# A nanobody against the enamine deaminase RidA

The starting design was a 118-residue nanobody (VHH) that sat across two helices of its target, the enamine deaminase RidA from a Rhodospirillaceae bacterium. CDR2 lay along one helix, CDR1 and CDR3 reached the other, and CDR3 also paired with nearby charges. All structures and binding outcomes here came from computer prediction, and none was measured experimentally.

Target sequence: MSTITRTNPDGAYPPRGYHHLVTSEGGTTVWMAGQVAYDETRTLIGGDDVQLQTRAVLANIDQRLAAIGAKPEHVVRITTYVVGYRPDHLAGIMEELNAFFGPDNLPTNTLIGVEALAVPELLVEIEPVAVIG

Starting nanobody: QVQLVESGGGLVQAGGSLRLSCAASGSVSRIYQVGWYRQAPGKERELVAAIYIGVGITYYADSVKGRFTISRDNAKNTVYLQMNSLKPEDTAVYYCAARLRGTTDDYWGQGTQVTVSS

Numbering is sequential along each chain and follows no antibody scheme. Binder Tyr52, Val55, Ile57, Thr58 and Tyr59 covered the target helix around Asp62 and Gln63, plus the loop residue Ile45. Binder Tyr32, Arg101 and Gly102 met target Ala99 and Phe100 on the second helix. Salt bridges joined binder Arg99 to target Asp62 and binder Asp106 to target Lys71.

Each variant was made from the baseline, meaning the best design so far, and compared with it.

## CDR2 and the helix beneath it

V55T/G102S changed binder Val55, which rested on target Ile45 and Ala56, and binder Gly102, whose backbone hydrogen-bonded to that of target Ala99. The modelled interaction became much weaker, and no reliable pose emerged. Threonine may have put an unwelcome hydroxyl on a nonpolar patch, or serine may have restricted the CDR3 backbone; the two effects could not be separated.

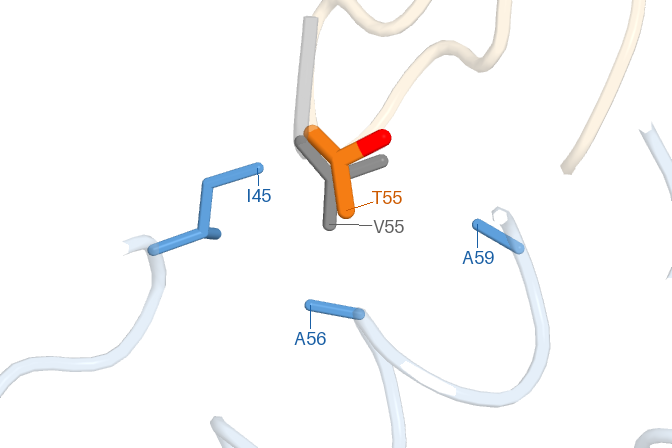
V55T near target Ile45, Ala56 and Ala59, with the old side chain in gray, the new one in orange and target residues in blue. Here and below, any dashes link polar atoms that lie close in one sampled model; a bond that most other predictions lack is treated as absent in the text.

Y52L/V55I paired a different change at Val55 with one at binder Tyr52. That tyrosine lay against target Ala59, Asp62 and Gln63, hydrogen-bonding to the Asp62 side chain and the backbone of both Asp62 and Gln63. The pair was computed to be strongly unfavorable, with no dependable placement on the target. Leucine cannot make the tyrosine's hydrogen bonds, a plausible cause, though the larger isoleucine may also have contributed.

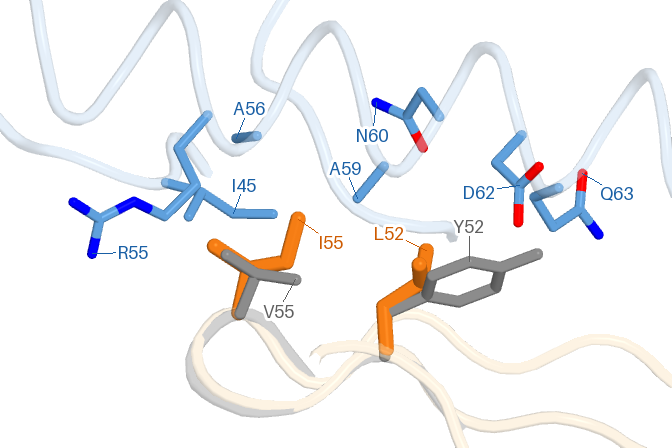
Y52L/V55I laid onto the baseline pose, near target Ile45, Ala59, Asp62 and Gln63.

Y52R replaced the same hydrogen-bonding ring on its own. Predicted binding weakened sharply, and the model could not dock the variant with confidence. Arginine could in principle pair with target Asp62, so the site probably needed the ring's shape and precisely placed hydroxyl more than a complementary charge.

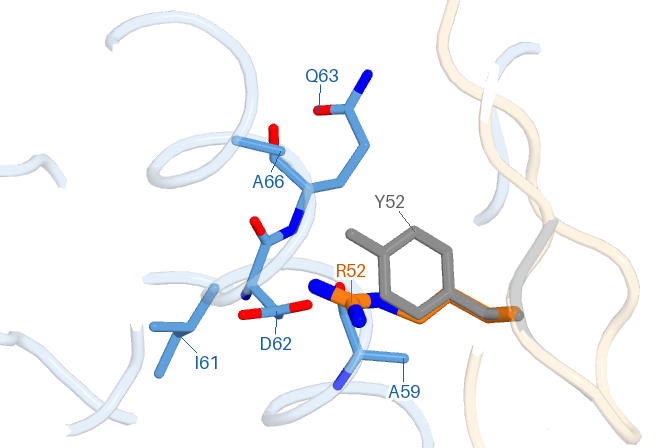
Y52R laid onto the baseline pose, near target Ala59, Asp62 and Gln63.

V55R put a long, charged side chain where the binder's valine had met target Ile45 and Ala56. The modelled interaction was far weaker, again without a trustworthy pose. A compact nonpolar contact likely had little room for arginine and little to offer its charge.

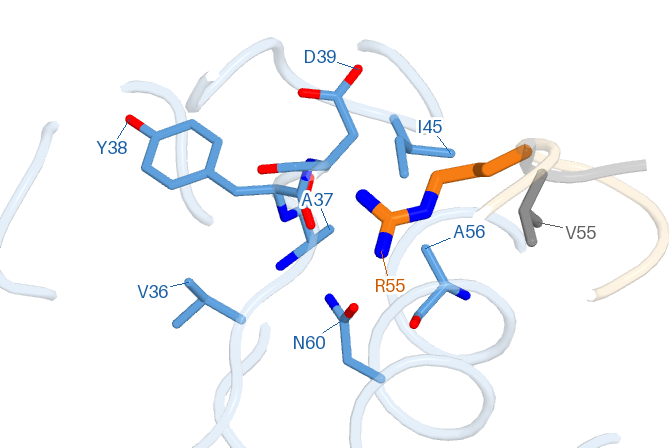
V55R laid onto the baseline pose, near target Tyr38, Asp39, Ile45 and Ala56.

## The CDR3 arginines and the flanking aromatics

R99E/R101E reversed two binder charges. Arg99 had paired with target Asp62, while Arg101 had leaned on target Ala99, close to the like charge of target Arg55. The double reversal was computed to be highly unfavorable and left the binding mode uncertain. A glutamate facing Asp62 would turn attraction into repulsion, which may have outweighed any relief near Arg55.

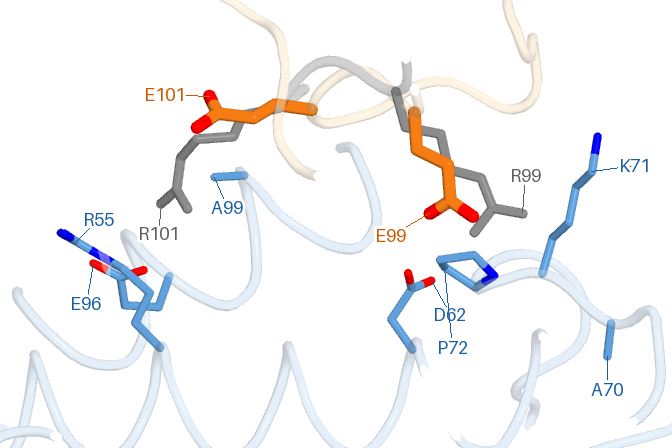
R99E/R101E with target Arg55, Asp62, Lys71, Glu96 and Ala99.

Y32E/Y59D exchanged two binder rings for acids: Tyr32 in CDR1, which touched target Phe100, and Tyr59 in CDR2, which covered target Gln63 and Ala67. The modelled interaction grew much weaker, and no convincing complex formed. Either change could have been responsible, since each put a charge against largely nonpolar surface.

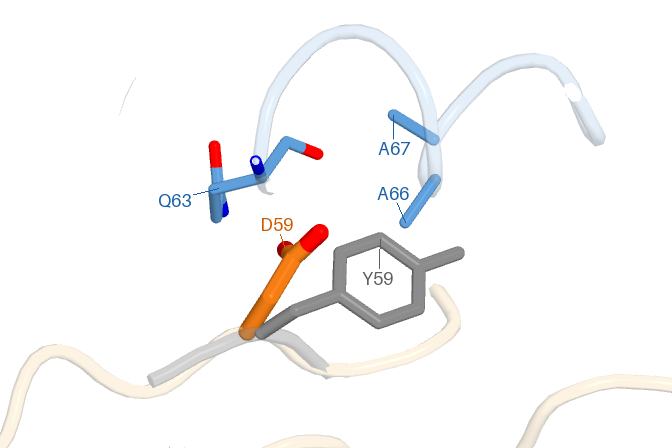
Y59D laid onto the baseline pose, near target Gln63, Ala66 and Ala67.

Y32W/T104K enlarged the binder ring beside target Phe100 and replaced CDR3 Thr104, which only grazed target Glu73, Phe101 and Asn105. The modelled interaction became much stronger, and this variant became the baseline. Trp32 kept the Phe100 contact and also reached target Asp62, while Lys104 just brushed Glu73 and Asn105. The larger ring may have filled the space between the helices, and lysine may have suited the nearby acid, but neither change was tried alone. In this model, binder Arg101 also formed a salt bridge with target Glu96.

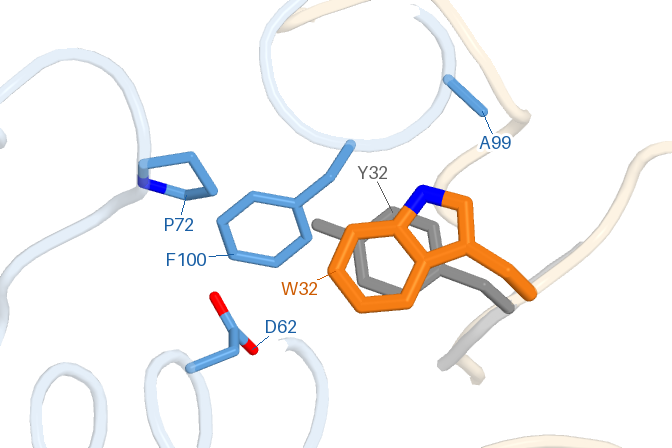
Y32W with target Asp62, Pro72, Ala99 and Phe100.

Y59K altered the binder tyrosine that now spanned target Gln63, Ala66 and Ala67. It was computed to be very unfavorable, and the pose could no longer be assigned reliably. Alanines expose a shallow nonpolar surface, which a flat ring probably covered better than either charged residue tried here.

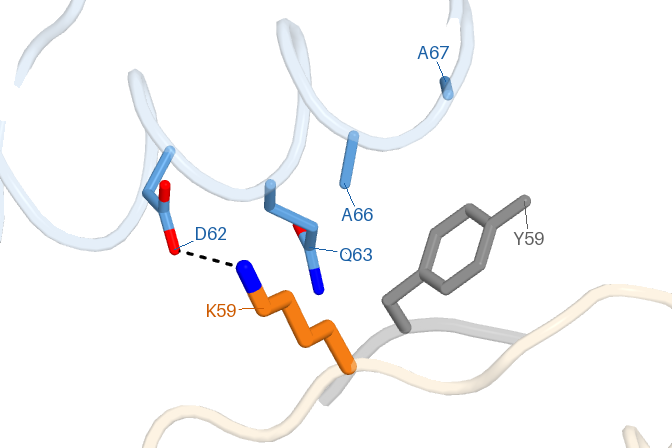
Y59K with target Asp62, Gln63, Ala66 and Ala67.

R99K kept the positive charge of the binder residue paired with target Asp62. The modelled interaction got weaker. Lys99 held no consistent target contact, and the bridge between binder Asp106 and target Lys71 disappeared too. Arginine's reach and broad guanidinium group seemed to matter beyond charge alone.

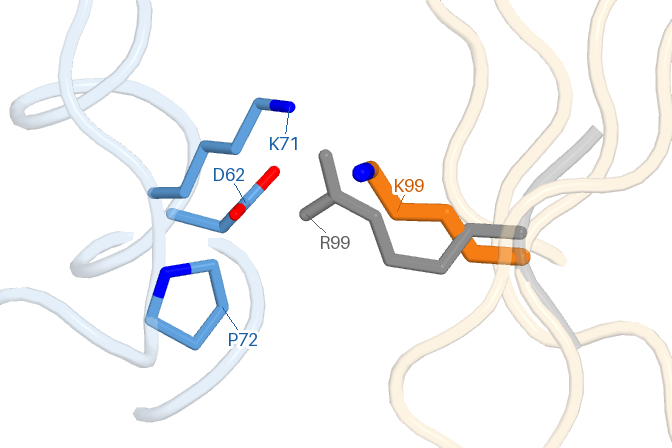
R99K with target Asp62, Lys71 and Pro72.

## The CDR3 loop and the edge of CDR2

K104I/D105G changed binder Lys104, in slight contact with target Glu73 and Asn105, and binder Asp105, which had no regular partner. The pair was computed to be unfavorable. Ile104 settled against target Asn105, and Gly105 stayed out of contact. Losing the charge near Glu73 or loosening the loop with glycine could have cost more than the added packing returned.

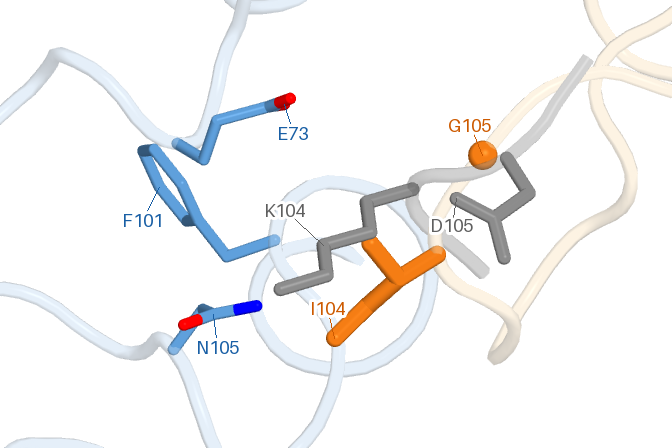
K104I/D105G with target Glu73, Phe101 and Asn105.

T58V/G102V changed two binder residues that bonded through their backbones, Thr58 to target Gln63 and Gly102 to target Ala99. Predicted binding was much weaker. Val102 kept its hydrogen bond and added packing on Ala99, but Val58 lost its bond and scarcely reached Gln63. The binder's Asp106 bridge to target Lys71 also went. Either valine may have shifted its loop enough to disturb these polar contacts.

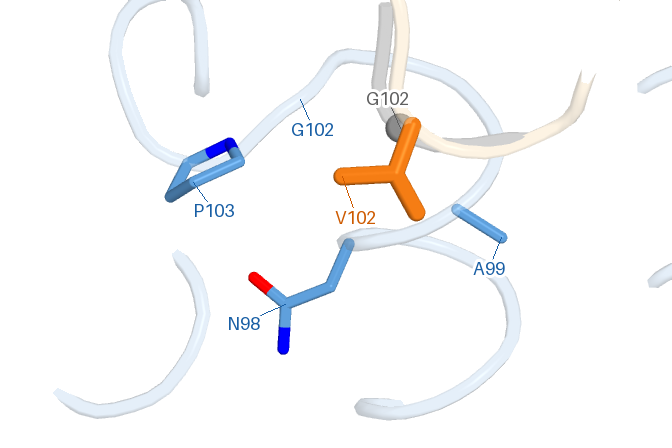
G102V with target Asn98, Ala99, Gly102 and Pro103.

R101L removed the binder arginine that rested on target Ala99, bridged to Glu96 and sat near Arg55. The modelled interaction weakened greatly. Leu101 still lay on Ala99 but could not pair with Glu96, suggesting that the salt bridge was worth more than escaping the neighboring positive charge.

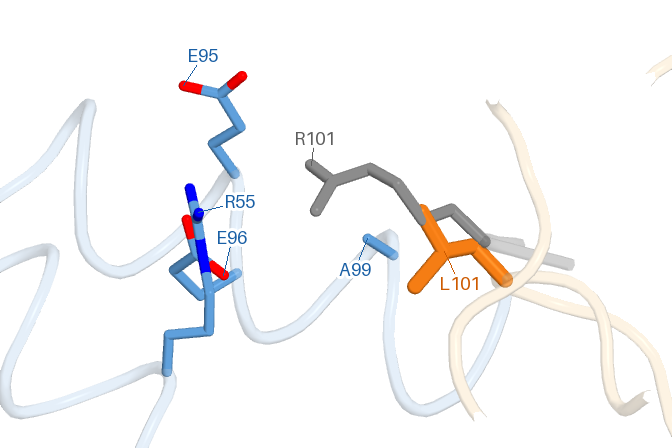
R101L with target Arg55, Glu95, Glu96 and Ala99.

G56Y/I57V changed binder Gly56, which skimmed target Asp39, and binder Ile57, which nestled against target Ile45, Ala59 and Gln63. The combination was computed to be strongly unfavorable. Tyr56 made only glancing contact with Asp39 and Ile45, while Val57 kept Ala59 and Gln63 but lost Ile45. The shorter side chain may have left a gap, or the CDR2 turn may have needed glycine's flexibility.

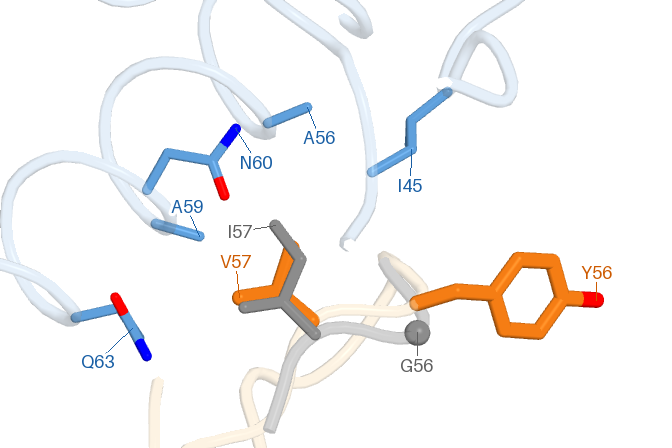
G56Y/I57V with target Ile45, Ala56, Ala59, Asn60 and Gln63.

R101P replaced the binder arginine between target Arg55, Glu96 and Ala99 with a rigid residue. The modelled interaction got weaker. Pro101 retained only the Ala99 contact. Elsewhere, binder Ile57 picked up target Ala56, but binder Tyr52 and Thr58 lost their hydrogen bonds to target Gln63, and binder Asp106 lost its bridge to target Lys71. The missing Glu96 pairing was again a likely cause, though the contacts did not explain why proline cost less than leucine.

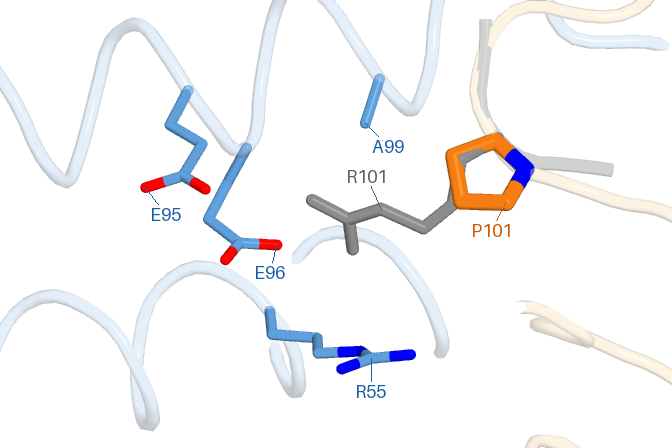
R101P with target Arg55, Glu95, Glu96 and Ala99.

## The interface rim and the middle of CDR2

D106P changed the binder aspartate paired with target Lys71. It was computed to be highly unfavorable, and no clear pose remained. Proline both removed the charge and constrained the backbone near the base of CDR3, and either could have mattered.

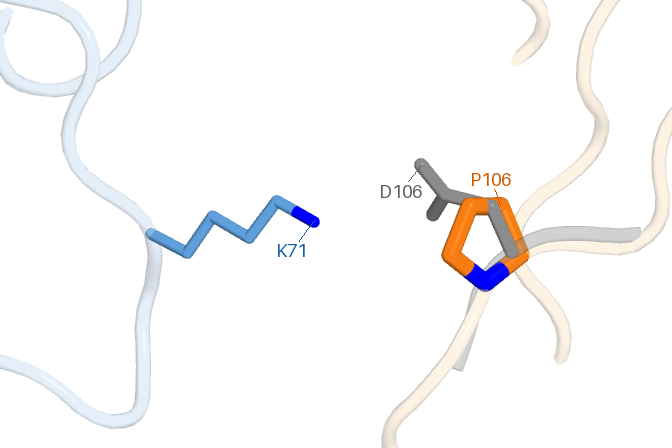
D106P laid onto the baseline pose, near target Lys71.

T103E changed a binder CDR3 threonine that had no steady contact with the target. The modelled interaction got stronger, and the change joined Y32W/T104K in the baseline. Glu103 made no lasting contact either, so direct contacts did not explain the gain. An effect on loop shape or overall charge was possible.

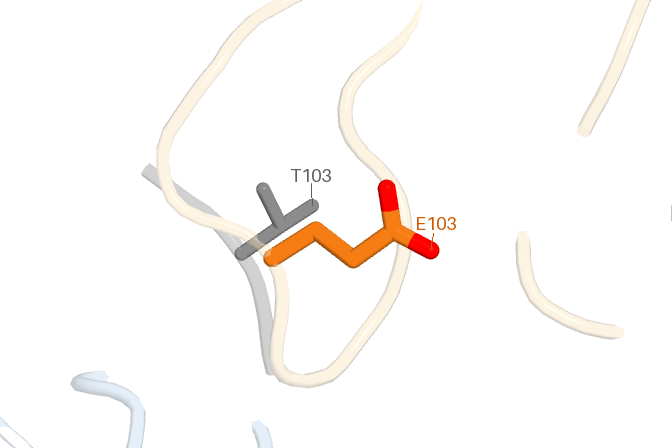
T103E, with no target residue close enough to be drawn.

I53M/K104I changed binder Ile53 in CDR2, which had no consistent target partner, and binder Lys104, now only brushing target Asn105. Predicted binding came out far weaker. Met53 also stayed off the target, and Ile104 lightly touched target Glu73, Phe101 and Asn105. The contacts offered little explanation. Both variants containing K104I were weaker in the model, but each carried a second change, so lysine's own contribution remained uncertain.

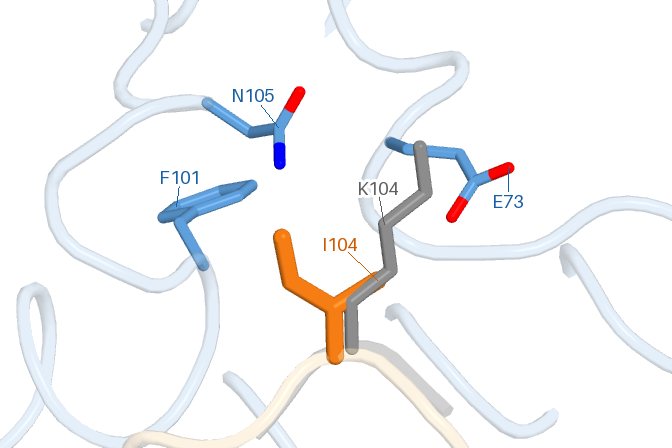
K104I with target Glu73, Phe101 and Asn105.

I57L/R101W reshaped the binder side chain lying on target Ile45, Ala59 and Gln63, and replaced the arginine that met target Glu96 and Ala99. The modelled interaction was much weaker, with no credible pose. Tryptophan could not supply the Glu96 salt bridge, and leucine's different branching may also have fitted poorly.

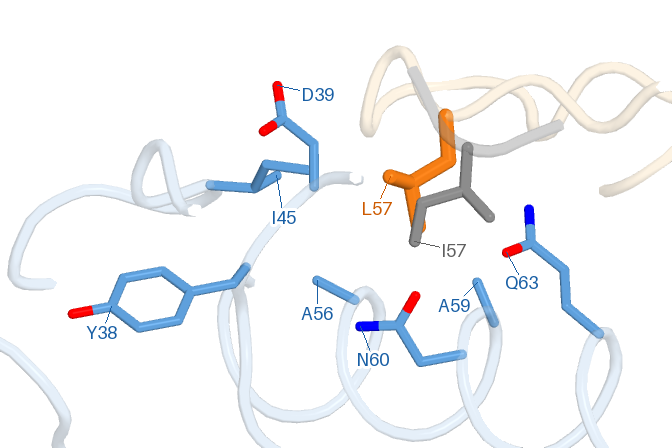
I57L laid onto the baseline pose, near target Ile45, Ala59, Asn60 and Gln63.

## The whole interface and what RidA wants

The best design overall carried Y32W/T103E/T104K. Its modelled interaction was much stronger than the starting design's, although confidence in the predicted interface was only moderate.

Final nanobody: QVQLVESGGGLVQAGGSLRLSCAASGSVSRIWQVGWYRQAPGKERELVAAIYIGVGITYYADSVKGRFTISRDNAKNTVYLQMNSLKPEDTAVYYCAARLRGEKDDYWGQGTQVTVSS

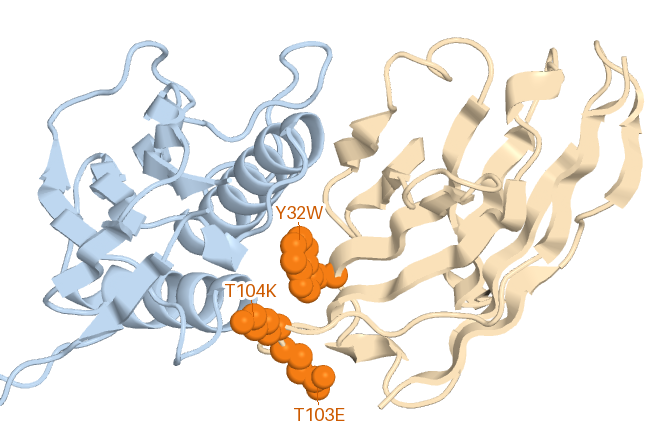
The final complex, with the target in pale blue, the binder in pale orange and the side chains that differ from the start as orange spheres.

The predictions favored aromatic cover for the target's helices. Binder Tyr52 supplied packing and hydrogen bonds at target Asp62 and Gln63, and binder Tyr59 covered target Ala66 and Ala67. Binder Trp32, introduced together with Lys104, spanned target Asp62 and Phe100. Against target Ile45, the preferred binder residues remained the nonpolar Val55 and Ile57.

They also favored specific charge pairs: binder Arg99 with target Asp62, binder Arg101 with target Glu96, and binder Asp106 with target Lys71. Backbone hydrogen bonds from binder Thr58 to target Gln63 and from binder Gly102 to target Ala99 completed the interface. Glutamate was preferred to threonine at binder position 103, despite making no steady contact.

The changes to avoid, on these predictions, were charged residues at binder positions 52, 55 and 59, replacement of either CDR3 arginine (even lysine for Arg99), and proline at binder position 101 or 106. Extra nonpolar contact from CDR3 did not rescue variants that had also lost hydrogen bonds or charges.